Changing a minibinder against a DUF4065 domain-containing protein

The target is a DUF4065 domain-containing protein from Bacilli.

Target sequence: MRELVNHILAVADEHGLEITNLQLQKILYFSLIEAFRRRILTRAQLLEIYTQPFLVWRYGPVVEDLYEEYKIYGSSPILEYGTVSERLNGLNEFIDSQLRRRPFDLVNESHQHMHWINNQDAIVYGRSDIEYTLDDLLQEAS

Starting binder sequence: MTKEEARAAAGLRKIAKRVLGEPVYDGFGEPESNELTDEDRALLRRLDMTEEDAVELYRRARR

A model of the two together, with the target as the first chain:
């Protein structure tokens, strides 16, 4: 997951766009799906990247360890920069487009995905331990 | 600014806000307690700073 996180942070910086913890979580999630949809990465390559699962939370899919890493910034922009990964450059325009969306629109889109819909009742105090498998993401690539 | 410097600055700003009773928010915009956390205390020890030092730095930054 670190490679894609670093790539998203690098694209944000290169394009002069700010990125918050909430935006990072959603764009990471949507970028994995888009990479498959656009055949930028194979399922096997995505399985190698998907080392930390998303969980079903109130505000959509969240990788807990990554949320905790950037929590120090609160709701303010992350002031850390990443490095570009050449194999991920097919995502750059998509990442830029997602960074320009309202954070609420990102959350609402994630709430329309089947795994969130089917497991939202397990959310207690904004969180659950219900994991997304990679296939739970990729079913949305259609 | 380095990753470590950015995180320290963000952490000191949170500490100052907690001490002053200003709102502190989590990564999704939900309010946090104003009680200092163990992480807050560890940061102050690591930087050899007091709560008052964090508040002074915060006030100076707010022109």

All structures and binding effects described here come from computed models of the complex, and none has been measured.

What does Arg7→Ile, in the binder's first helix, do to the starting design?

Result: predicted affinity falls sharply. Arg7 forms salt bridges with the target's Glu69 and Glu80 and lies against Glu80. Isoleucine is short and uncharged, so it cannot make those bridges, and the model no longer places the binder reliably. The starting sequence remains the working design.

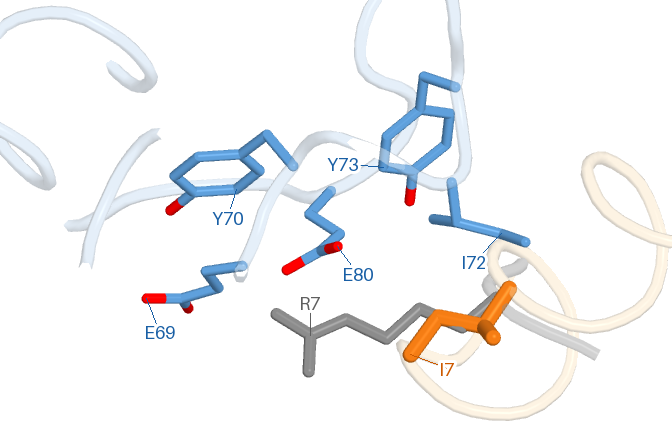
Arg7→Ile near target Glu69, Ile72, Tyr73 and Glu80, with the old side chain in gray, the new one in orange and target residues in blue. Here and below, any dashes link polar atoms that lie close in one sampled model; the text follows the consensus of the predictions, so the two can differ.

How does Arg7→Leu compare with the working design?

Result: again there is a steep fall in predicted affinity. Leucine generally suits a helix better than isoleucine, yet it gives no dependable pose either. That points to the missing salt bridges, more than helix stability, as the likely trouble.

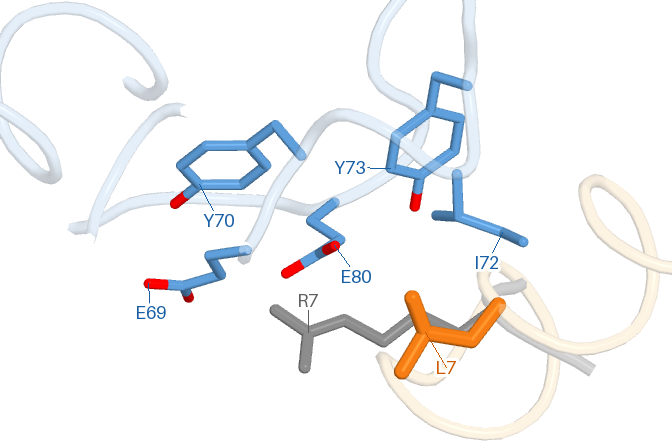
Arg7→Leu beside target Glu69, Ile72, Tyr73 and Glu80.

What about an aromatic side chain, with Arg7→Tyr?

Result: predicted affinity drops far below that of the working design. Tyrosine offers bulk and a hydroxyl group, but no positive charge for the target's glutamates. The binder's placement becomes uncertain, and Arg7 stays.

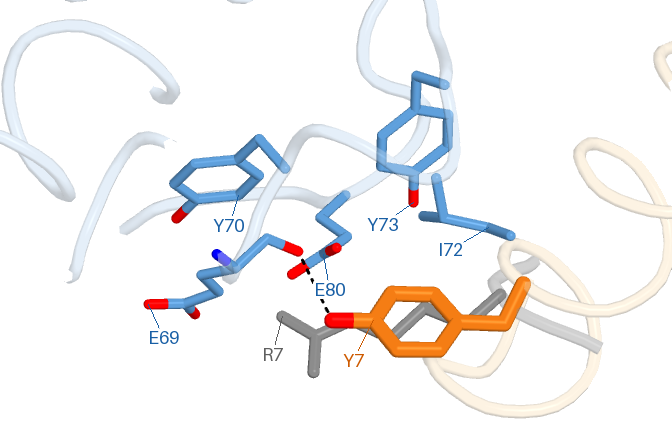
Arg7→Tyr with target Glu69, Ile72, Tyr73 and Glu80.

Further along the first helix, what happens with the charge reversal Lys14→Asp?

Result: predicted affinity falls. Lys14 rests against the target's Ile72 and donates a hydrogen bond to the backbone of its Lys71. Aspartate only grazes Ile72 and cannot donate that bond, so lost reach and altered chemistry may both contribute. The change is dropped.

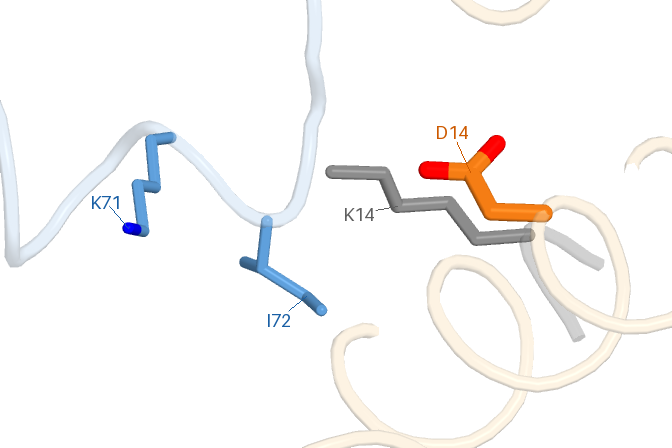
Lys14→Asp next to target Lys71 and Ile72.

In the binder's loop, what is the effect of Tyr25→Ala?

Result: predicted affinity is essentially unchanged. Tyr25 only brushes the target's Gly74 and Ser75, and alanine does the same, which suggests that the ring adds little here. Binder Phe28 picks up a contact with target Asn21, to no evident benefit. The working design keeps Tyr25.

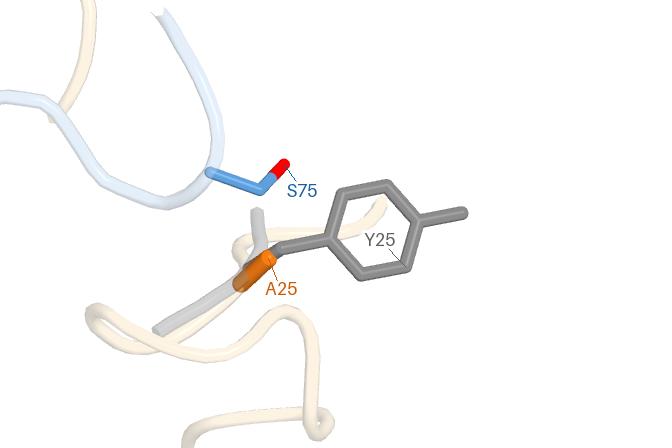
Tyr25→Ala near target Ser75.

What follows from Lys3→Gln, near the start of the first helix?

Result: the change lowers predicted affinity. Lys3 lies against the target's Glu80, whereas the glutamine variant has no trustworthy pose. A positive charge near this acidic residue probably helps even without a direct salt bridge, and Lys3 is retained.

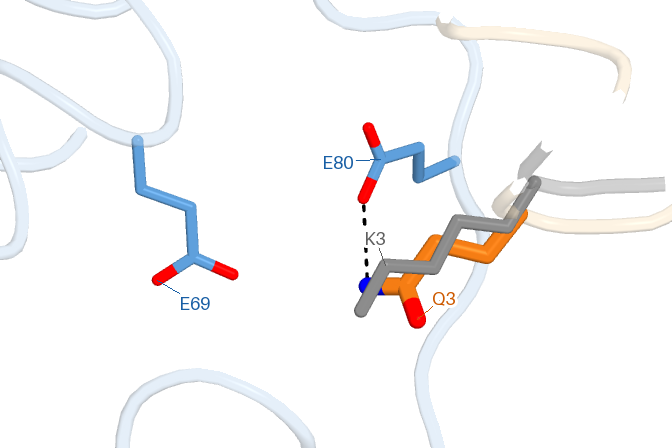
Lys3→Gln with target Glu69 and Glu80.

How does the loop respond to Gly29→Asp?

Result: predicted affinity goes down. Gly29 skims target Ser75, while Asp29 sits lightly by target Tyr59. Around it, hydrogen bonds disappear between binder Asp26 and target Ser75, binder Gly27 and target Tyr67, and binder Glu30 and target Tyr59. New packing of Asp26 against target Tyr67 and Phe28 against target Asn21 does not compensate. Glycine may allow a loop shape that aspartate disfavors, and it stays.

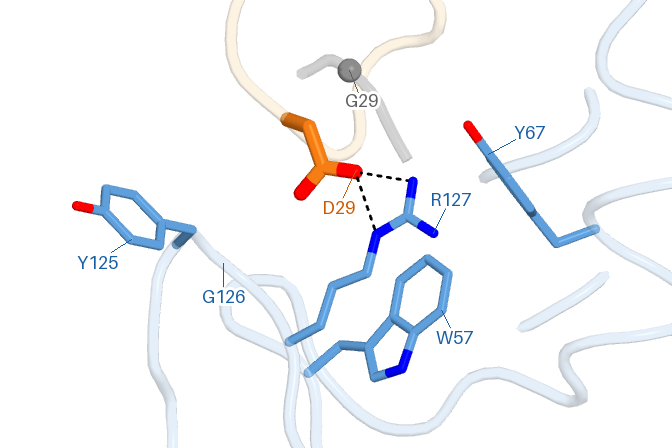
Gly29→Asp, with the old binder laid onto the new pose, near target Trp57, Tyr67, Tyr125, Gly126 and Arg127.

One position earlier in the loop, what does Phe28→Lys do?

Result: a large fall in predicted affinity follows. Phe28 nestles among the target's Leu22, Gln25, Trp57, Tyr59, Val62 and Tyr67, a mostly hydrophobic and aromatic patch. Burying a charge there is probably costly, and the model finds no convincing arrangement with lysine. The change is set aside.

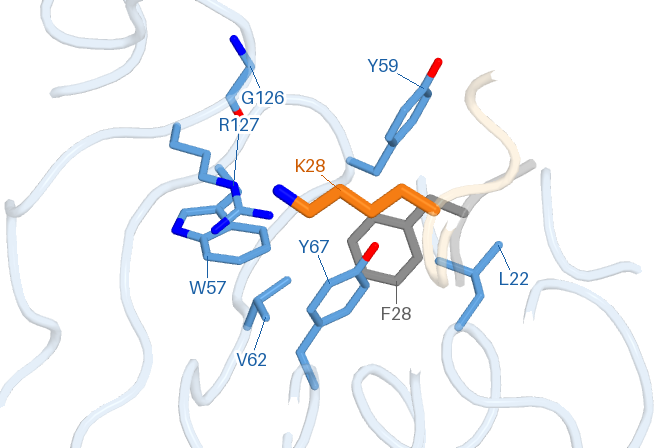
Phe28→Lys, with the variant laid onto the earlier design's pose, among target Leu22, Trp57, Tyr59, Val62 and Tyr67.

What does Phe28→Ile do at the same spot?

Result: predicted affinity rises. Isoleucine keeps contact with target Leu22, Trp57 and Tyr67 while giving up Gln25, Tyr59 and Val62. The loop's hydrogen bonds to target Ser75, Tyr67 and Tyr59 go too. In exchange, binder Gly27 forms a backbone hydrogen bond with target Leu22, Asp26 settles against target Tyr67, and Glu30 meets target Arg58. A smaller hydrophobic side chain may let the loop seat itself more favorably. Ile28 joins the working design.

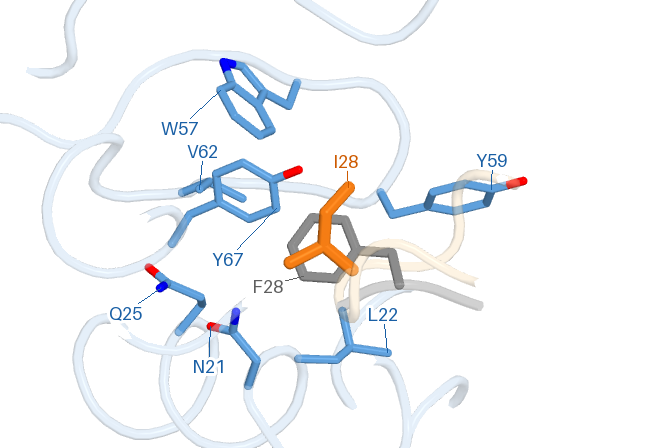
Phe28→Ile among target Leu22, Gln25, Trp57, Tyr59, Val62 and Tyr67.

From this working design, where does Ile28→Trp lead?

Result: predicted affinity falls a long way. Tryptophan keeps isoleucine's partners and adds target Tyr59 and Val62, and the loop's hydrogen bonds to Ser75 and Tyr59 return. In the helix, though, Lys3 loses a salt bridge it now has with target Glu80. Arg7 gains a salt bridge to target Glu69 but loses its hydrogen bond to that residue's backbone and its packing against Ile72. The bulky ring may shift the whole binder, although this mixed exchange does not clearly explain so large a fall. Ile28 stays.

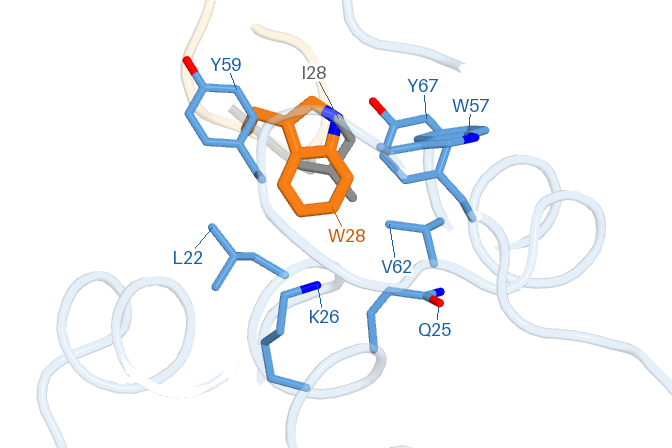
Ile28→Trp surrounded by target Leu22, Trp57, Tyr59, Val62 and Tyr67.

Back in the first helix, how does Arg7→Met fare?

Result: it brings a severe drop in predicted affinity. In the working design, Arg7 forms a salt bridge with target Glu80, hydrogen-bonds to the backbone of Glu69 and leans on Ile72. Methionine is long and flexible but lacks the charged tip, and no reliable pose emerges. Length alone appears insufficient, so arginine remains.

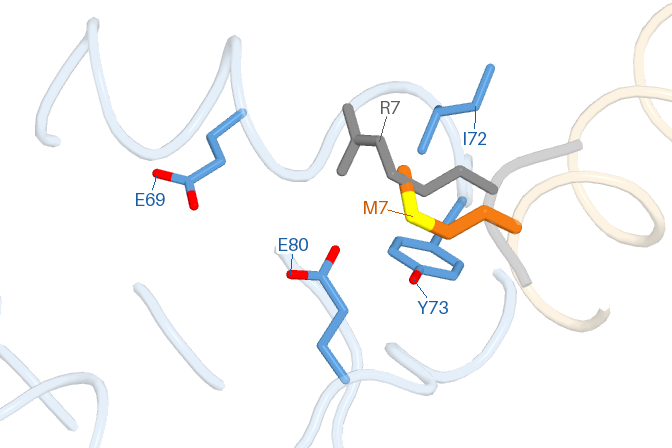
Arg7→Met near target Glu69, Ile72, Tyr73 and Glu80.

What happens in the loop with Tyr25→Gln?

Result: predicted affinity declines. Like tyrosine, glutamine makes only glancing contact with target Gly74 and Ser75, so the contacts do not explain the loss. Alanine was neutral here, although that was before Ile28 came in. Tyr25 is kept.

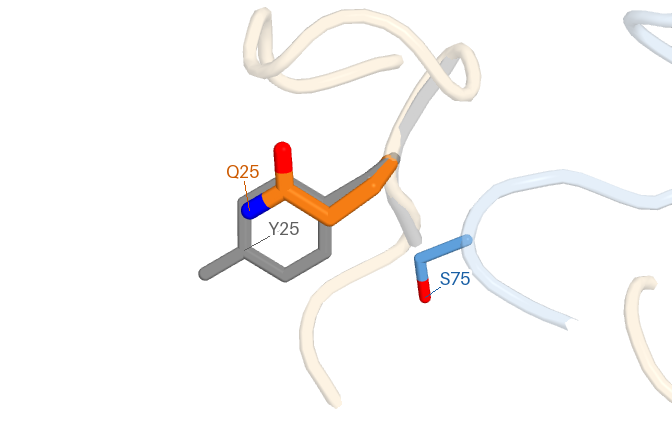
Tyr25→Gln beside target Ser75.

Midway along the first helix, what does Ala10→Gln bring?

Result: predicted affinity falls heavily. The methyl group of Ala10 fits against the target's Ile72 and Tyr73. A longer, polar side chain probably has no room there, and the model cannot settle on a position for the binder. The change is discarded.

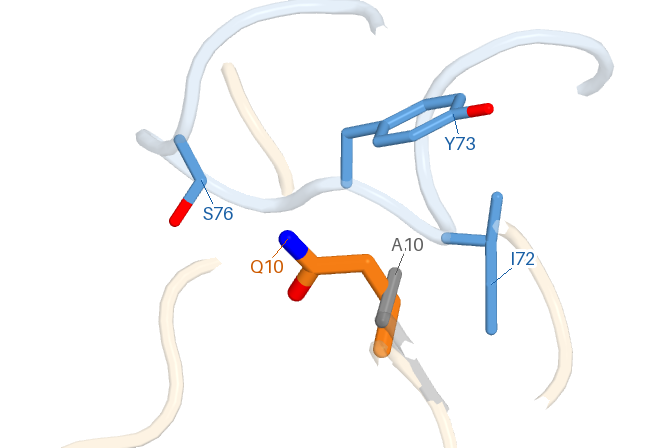
Ala10→Gln with target Ile72, Tyr73 and Ser76.

And what of Ala10→Tyr?

Result: here too, predicted affinity is much lower. An aromatic ring could in principle suit target Ile72 and Tyr73, but the pose is again uncertain. Since glutamine and tyrosine both fare badly, size is the likeliest shared problem. Ala10 stays.

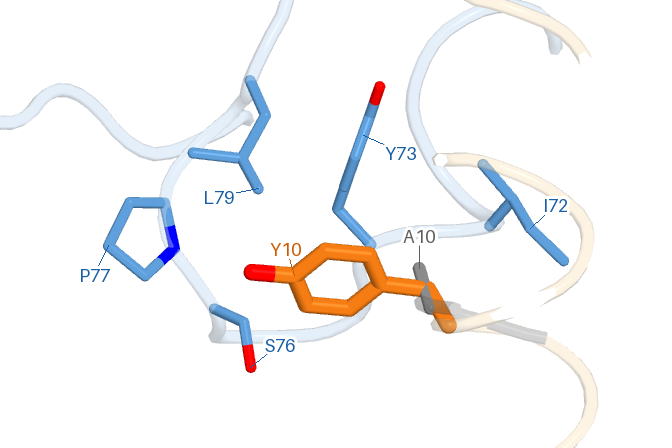
Ala10→Tyr near target Ile72, Tyr73, Ser76, Pro77 and Leu79.

How does the loop take Gly27→Tyr?

Result: predicted affinity rises sharply. Gly27 meets target Leu22 through a backbone hydrogen bond, whereas Tyr27 packs against both Leu22 and Tyr67. Binder Asp26 regains its backbone hydrogen bond with target Ser75, and Arg7 trades its bond to the backbone of target Glu69 for packing and a salt bridge with that residue. Lys3 loses its salt bridge to target Glu80, and Lys14 its hydrogen bond to target Lys71. Covering hydrophobic surface with a new ring, along with the other gains, plausibly outweighs these losses. Tyr27 enters the working design.

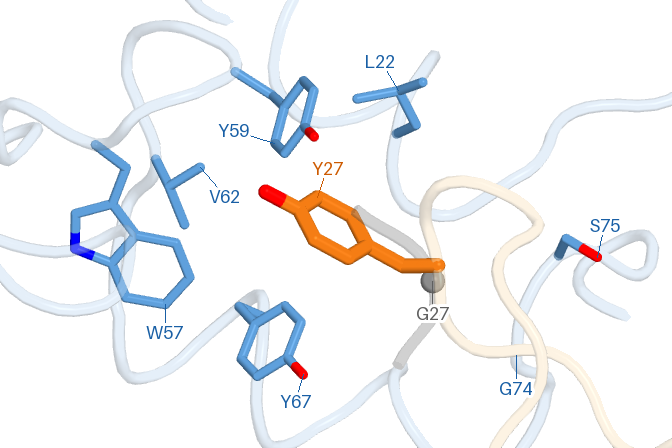
Gly27→Tyr among target Leu22, Trp57, Tyr59, Val62, Tyr67 and Ser75.

What difference does Lys14→Arg make in the first helix?

Result: predicted affinity holds about level. Both side chains are long and positively charged, and both rest on target Ile72, so they appear interchangeable here. The working design keeps Lys14.

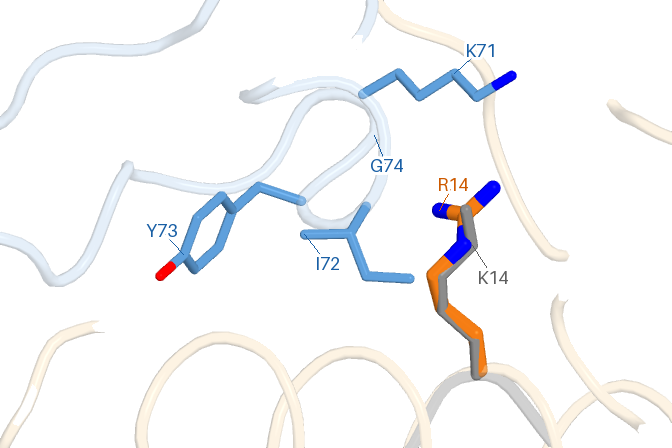
Lys14→Arg alongside target Lys71, Ile72, Tyr73 and Gly74.

The best design overall carries Gly27→Tyr/Phe28→Ile, with a confidently modelled interface and a predicted affinity far above that of the start.

Final binder sequence: MTKEEARAAAGLRKIAKRVLGEPVYDYIGEPESNELTDEDRALLRRLDMTEEDAVELYRRARR

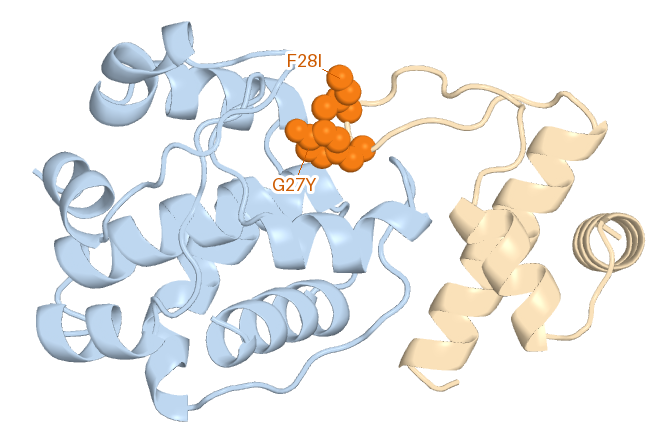
The whole final complex, with the target in pale blue, the binder in pale orange and the side chains from Gly27→Tyr/Phe28→Ile as orange spheres.

Against this target, the predictions favor a binder that engages through both its first helix and its loop. On the helix, they call for arginine at position 7, facing target Glu69 and Glu80, where every uncharged replacement tried costs a great deal. They also prefer lysine to glutamine at position 3, near Glu80. Position 10 does best kept small against target Tyr73, while position 14 takes lysine or arginine against target Ile72. Binder Ala6 touches target Leu79 in the final model, but no round tests it.

In the loop, the predictions favor tyrosine at position 27, covering target Leu22 and Tyr67, and a moderately sized hydrophobic residue at 28. With Tyr27 in place, Ile28 lies against target Tyr59, so these neighbors are best considered together. The backbone of Asp26 bonds to target Ser75, and glycine is preferred to aspartate at 29. The changes to avoid, by these predictions, are removing positive charge at 3 or 7, adding bulk at 10, and placing aspartate at 14 or 29, glutamine at 25, or lysine or tryptophan at 28.